# Fitting a minibinder to Maribacter BamD

The binder covers a mostly helical surface of BamD, where a nonpolar patch is bordered by polar and charged side chains. BamD is an assembly factor for bacterial outer membrane proteins.

Target: MKKTQEAAFMGAASYYELSPEYSLDQTDTDKALAKLQTFVNTYPDSEYFEEANLMAKELTTKQEKKAFEIARQFNKIGEFDYTFLTPAVSAFENFVSDYPGSVYREAALFYKFEAATRMALNSLQRLKPQRIEEAMAAYATLKKQFPETAYAKEAEKWLKKIDKESQNFTELSK

Starting 65-residue binder: MLTNEEMEKIIKALPKELRKALSEIMDDYVEQTKEEGGVSSEEAAQFFERHLLILANLHKENQKQ

The binder's second and third helices lie over BamD F74, F84 and P87, and the end of helix 2 reaches BamD R126. Every structure and binding effect here comes from computation rather than experiment.

Each round modifies the reference, meaning the best design so far, and substitutions are kept only where I say so. Substitutions are always in the binder, and target residues are labelled BamD.

## Round 1: E17P and L55W

E17 in helix 2 rests against BamD I70, and L55 in helix 3 against BamD F84. Were the binder to take on both substitutions, the predicted result would be a large loss of binding. No reliable pose emerges. Proline may disturb the helix, or tryptophan may crowd the interface.

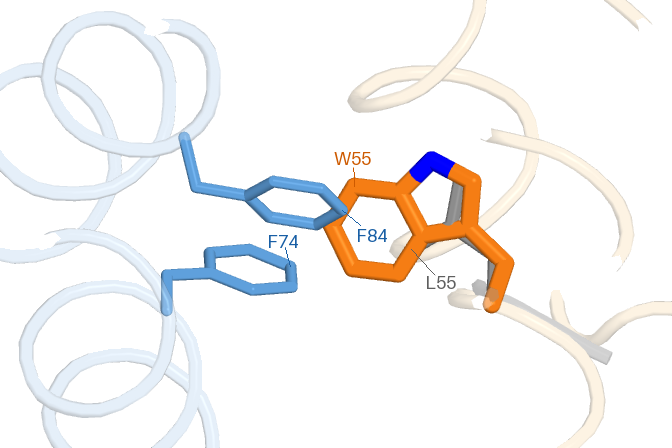
L55W is overlaid on the earlier pose near BamD F74 and F84, with the old side chain gray, the new one orange and target residues blue. Each close-up shows one of several predicted models, with close polar atoms joined by dashes; the text counts only contacts that most of the models share.

## Round 2: L18I and I25L

In helix 2, L18 meets BamD F74, while I25 covers BamD T83, F84 and P87. The variant's modelled affinity comes out far behind the reference. Its placement is uncertain, but both substitutions preserve size and hydrophobicity, so shape probably matters at one position or both.

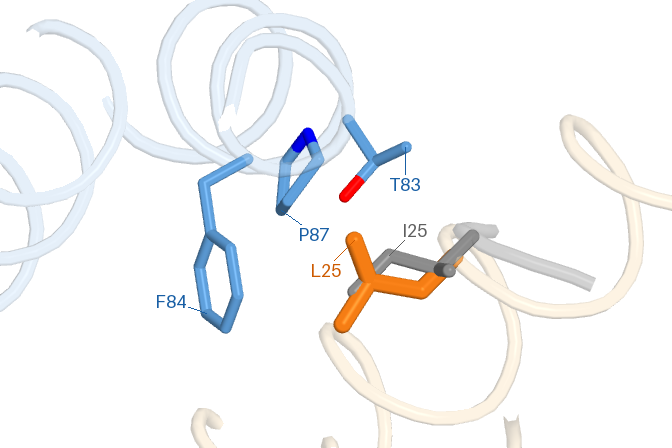
I25L is shown with BamD T83, F84 and P87.

## Round 3: A21Y and Q32R

Along helix 2, A21 sits against BamD F74 and P87, while Q32 touches BamD L127 and makes a backbone hydrogen bond with BamD R126. With these substitutions, the target is expected to find the binder a much looser partner. There is no dependable pose, though tyrosine plausibly overfills alanine's space.

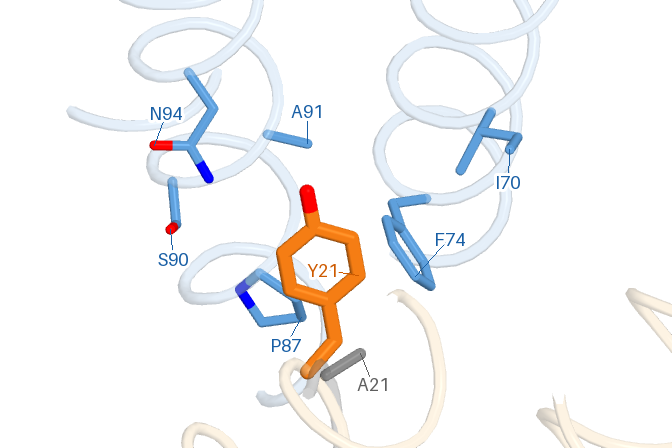
A21Y is shown among BamD I70, F74, P87 and S90.

## Round 4: E8Y and K12E

Neither helix 1 residue keeps a steady contact with BamD. Making both substitutions would improve predicted binding, so this becomes the reference. The new side chains also lack steady contacts, leaving the gain unexplained.

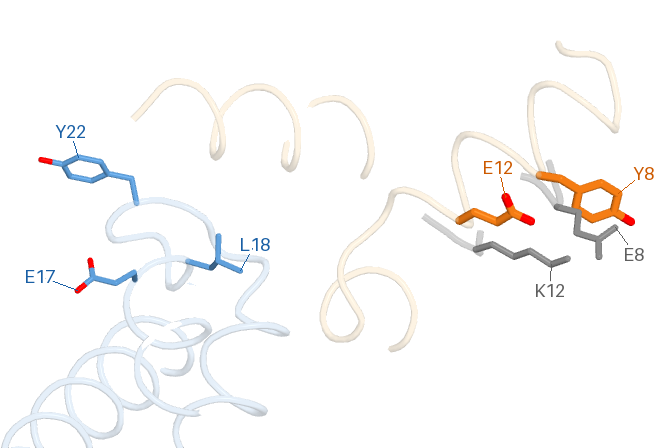
E8Y and K12E are shown with BamD's own E17, L18 and Y22.

## Round 5: K16E and L55F

K16 in helix 2 grazes BamD D30, and L55 lies against BamD F84. Computed affinity falls far behind the reference, without a trustworthy pose. Both aromatics tried at position 55 accompany large losses, which suggests limited room, although neither was tested alone.

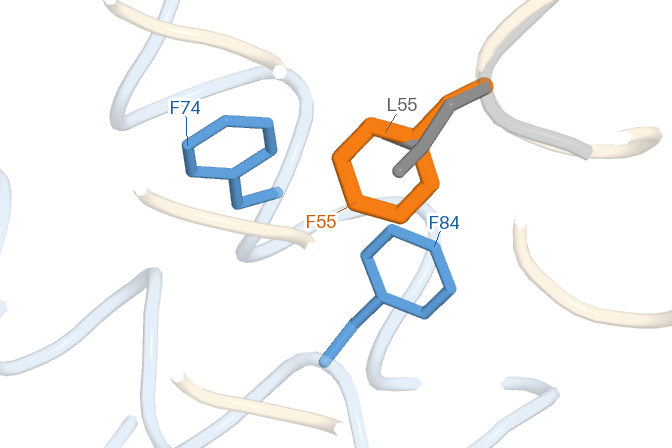
L55F is overlaid on the earlier pose beside BamD F74 and F84.

## Round 6: A21G and Q65E

A21 contacts BamD F74 and P87, while the terminal Q65 brushes BamD Y22. BamD is predicted to find this variant a far looser partner. Its binding mode is unresolved. Glycine removes a packing methyl group and tends to destabilize helices, making it the likelier cause.

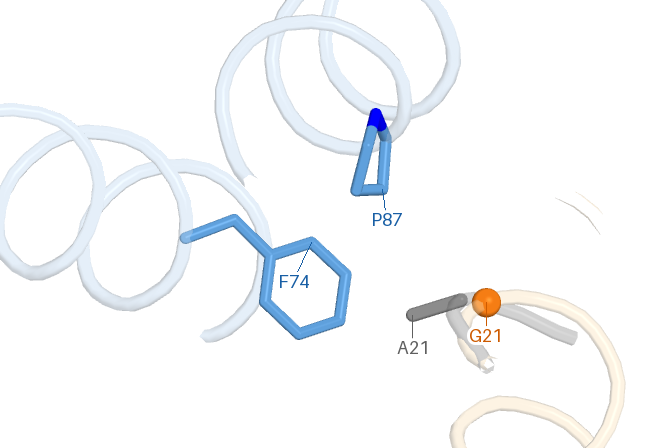
A21G is overlaid on the earlier pose by BamD F74 and P87.

## Round 7: L18E and R50Q

L18 leans on BamD F74, and R50 in helix 3 forms a salt bridge with BamD D81. Adopting the pair would sharply reduce modelled binding. No convincing pose remains. Putting a carboxylate against an aromatic patch is probably costly, and glutamine cannot preserve the ion pair.

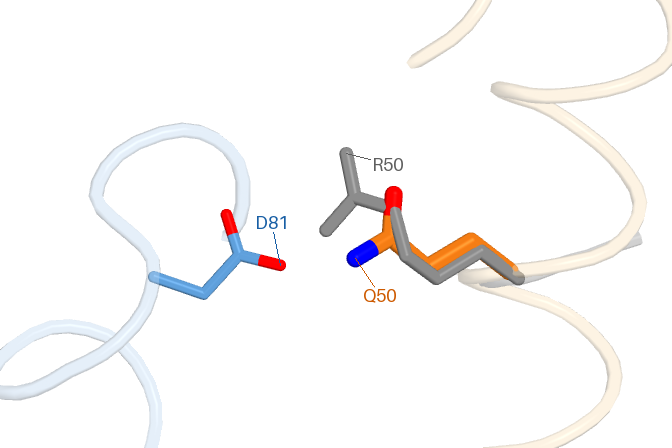
R50Q is overlaid on the earlier pose next to BamD D81.

## Round 8: K20Y and I54E

K20 in helix 2 skims BamD S90 and N94, while I54 in helix 3 meets BamD F84. Predicted affinity trails the reference by a wide margin. The pose is uncertain, but I suspect the cost of burying a charge at position 54.

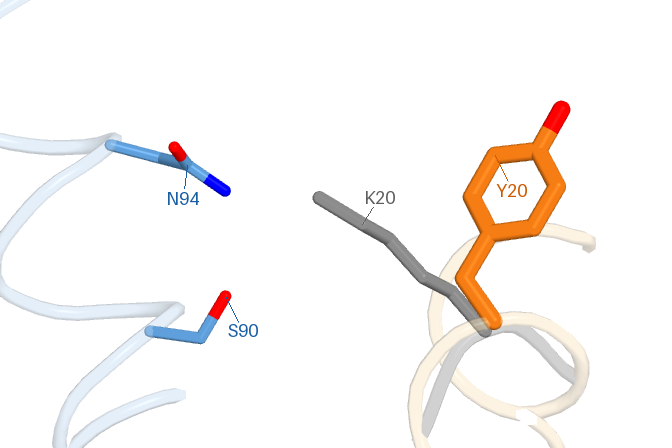
K20Y is overlaid on the earlier pose near BamD S90 and N94.

## Round 9: D28R and E35G

D28 in helix 2 and E35 in the following loop form salt bridges with BamD R131 and R126, respectively. The target is expected to hold this variant much more loosely. It cannot be placed reliably. Removing both acids and pointing an arginine toward another arginine probably spoils the charge match.

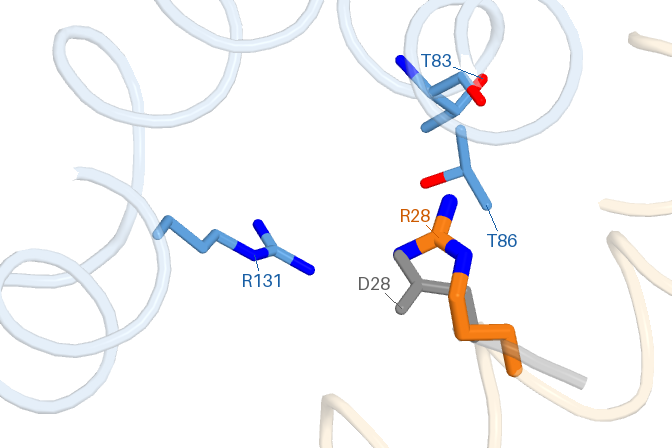
D28R is overlaid on the earlier pose with BamD T83, T86 and R131.

## Round 10: E17A and N62E

E17 pairs with BamD K66 and touches BamD I70. N62 in helix 3 contacts BamD L24 and hydrogen bonds to BamD Q73. The substitutions would bring a large predicted loss of binding.

The pose shifts: A17 only brushes BamD I70 and F74, while E62 lies against BamD S23 and L24, hydrogen bonding to the latter's backbone. That bond apparently cannot replace the lost polar contacts.

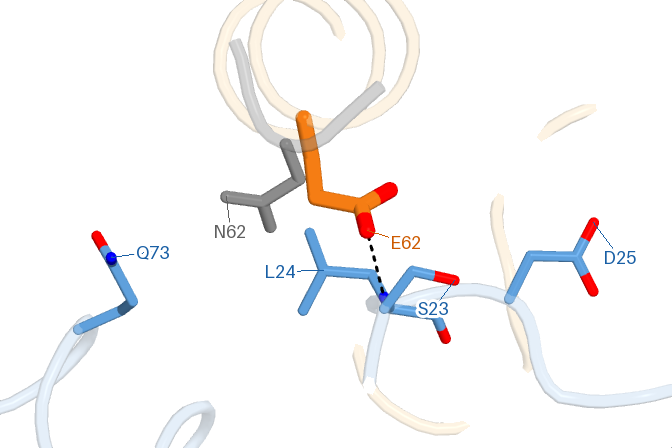
N62E is shown with BamD S23, L24, D25 and Q73.

## Round 11: E17R and E24A

E17 has its salt bridge to BamD K66, and E24 in helix 2 hydrogen bonds to BamD S90. Modelled affinity comes out behind the reference. In a shifted pose, R17 meets BamD A67 and I70, and A24 grazes BamD T86. Losing either polar interaction could explain the decline.

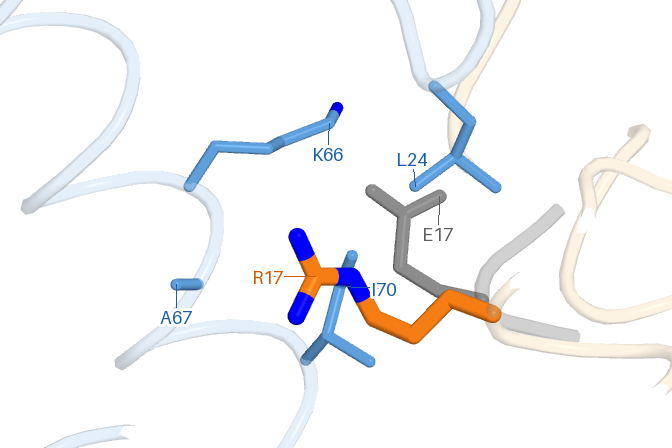
E17R is shown with BamD L24, K66, A67 and I70.

## Round 12: Y8E and E35D

Y8 has no steady target contact, whereas E35 lies against BamD R126 in a salt bridge. BamD is predicted to find this variant a tighter partner, and it becomes the reference.

The restored E8 still has no steady contact. D35 keeps the bridge, and binder E31 gains another to the same arginine, although binder K34 brings a like charge nearby. The shorter acid may let this region settle better around BamD R126.

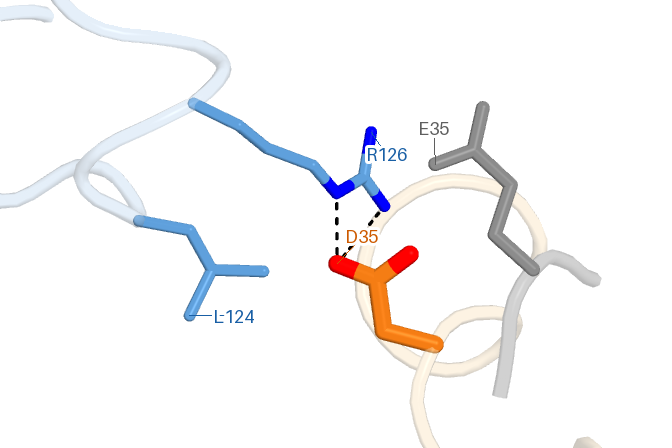
E35D is shown beside BamD L124 and R126.

## Round 13: L18F and N62D

L18 touches BamD F74, and N62 contacts BamD L24 and Q73. Taking on both substitutions would weaken computed binding. The binder shifts, with F18 reaching BamD I70 and F74, and D62 keeping only BamD L24. The larger ring or the lost hydrogen bond may be responsible.

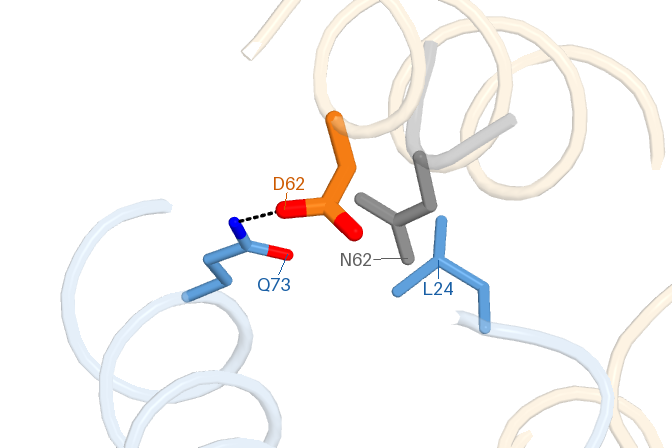
N62D is shown with BamD L24 and Q73.

## Round 14: E24R and D35E

E24 hydrogen bonds to BamD S90, and D35 pairs with BamD R126. Against the reference, predicted affinity comes out behind. The pose shifts, yet both interactions survive and binder K34 no longer sits close to BamD R126. The contacts do not explain this loss.

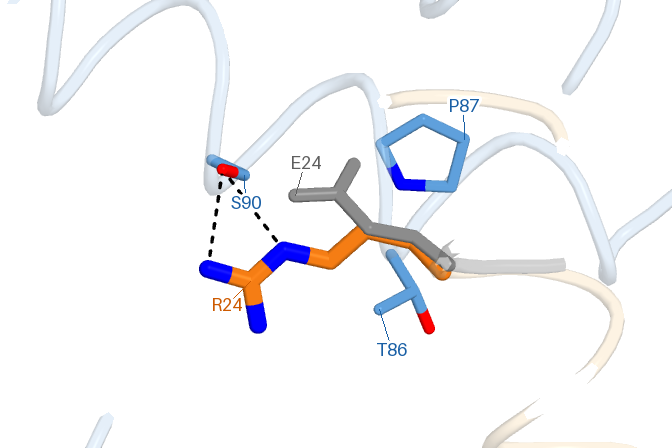
E24R is shown with BamD T86, P87 and S90.

## Round 15: I25W and D28N

I25 nestles among BamD T83, F84 and P87, while D28 pairs with BamD R131. The target is expected to find this a far weaker partner. No credible pose results. Tryptophan may be too bulky, and neutral asparagine gives up the salt bridge.

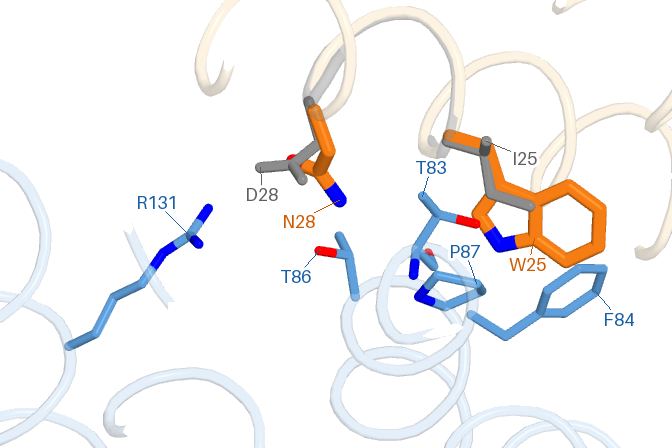
I25W and D28N are overlaid on the earlier pose with BamD T83, F84, P87 and R131.

## Round 16: F47H and N62F

In helix 3, F47 rests on BamD T83, and N62 meets BamD L24 and Q73. Introducing the pair would lower predicted binding. In the shifted pose, H47 hardly reaches BamD T83, and F62 lies across BamD E69, I70 and Q73. This new packing seems not to offset the thinner contact at 47 and the missing hydrogen bond.

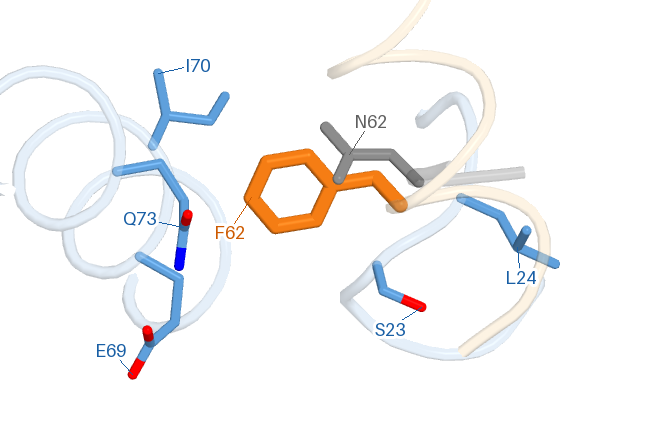
N62F is shown with BamD L24, E69, I70 and Q73.

## Round 17: K20H and E24Y

K20 lightly contacts BamD S90 and N94, and E24 hydrogen bonds to that serine. Computed affinity falls short of the reference. H20 has no steady contact, Y24 covers BamD T86, P87 and S90, and binder H51 loses its hydrogen bond to BamD D81. Trading polar bonds for packing may be unfavorable here.

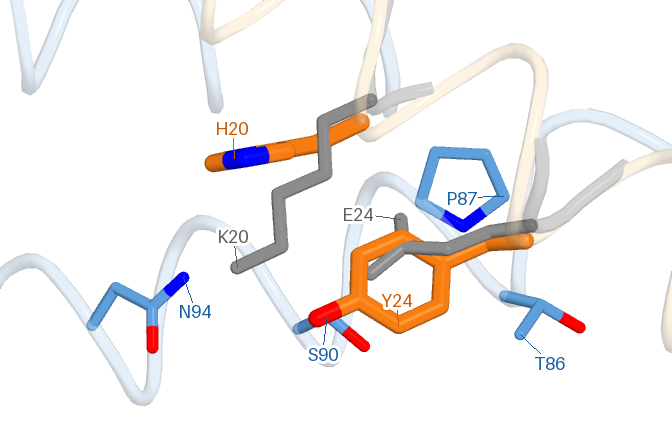
E24Y and K20H are shown with BamD T86, P87, S90 and N94.

## Round 18: V39A and H51K

Loop residue V39 has no steady target contact. H51 in helix 3 hydrogen bonds to BamD D81 and T83 and touches BamD F84. BamD is predicted to find this variant a tighter partner, so it becomes the reference.

A39 makes no steady contact either. K51 forms a salt bridge with BamD D81, which binder R50 relinquishes, and both packs against and hydrogen bonds to BamD T83. Binder I54 also gains BamD I77. Lysine's charge pairing is the likelier explanation, though it was not tested alone.

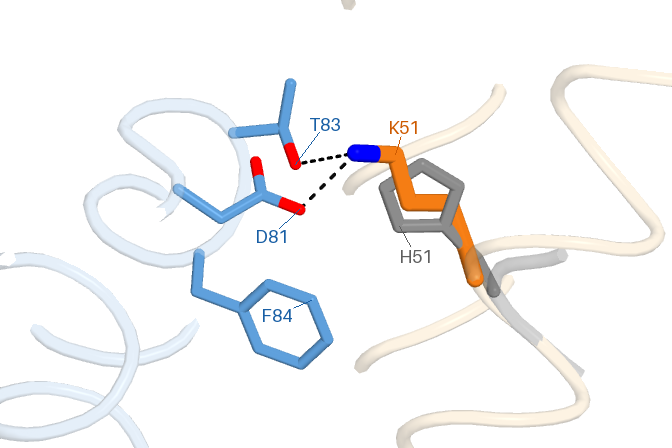
H51K is shown with BamD D81, T83 and F84.

## What this surface wants

The best design comes from round 18 and carries K12E, E35D, V39A and H51K. Its modelled interface is confident, and its predicted binding is far better than the start's.

Final sequence: MLTNEEMEKIIEALPKELRKALSEIMDDYVEQTKDEGGASSEEAAQFFERKLLILANLHKENQKQ

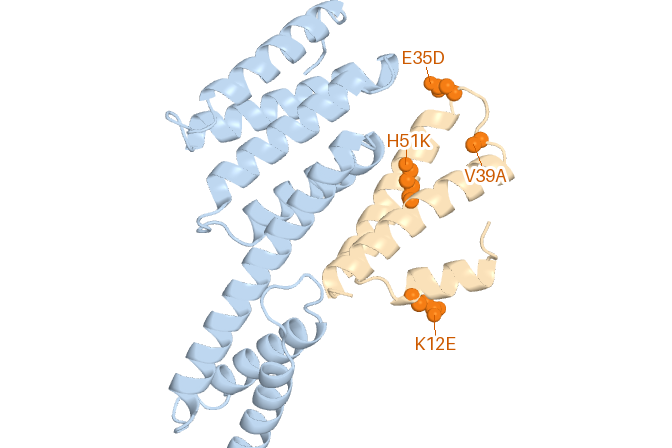
The final complex shows BamD in pale blue and the binder in pale orange, with side chains that differ from the start as orange spheres.

The predictions favor a closely fitted aliphatic center: binder L18, A21, I25, I54, L55 and L58 over BamD F74, F84 and P87, with F47 alongside on BamD T83. Around it, they favor acids at 17, 28 and 31/35, facing BamD K66, R131 and R126, respectively, and lysine at 51 facing BamD D81. Binder E24 and N62 supply hydrogen bonds to BamD S90 and Q73.

The predictions argue against aromatics, charges, glycine or altered branching in the center, and against removing or reversing the surrounding acids. Because every substitution came paired with another, these preferences for individual positions remain inferences.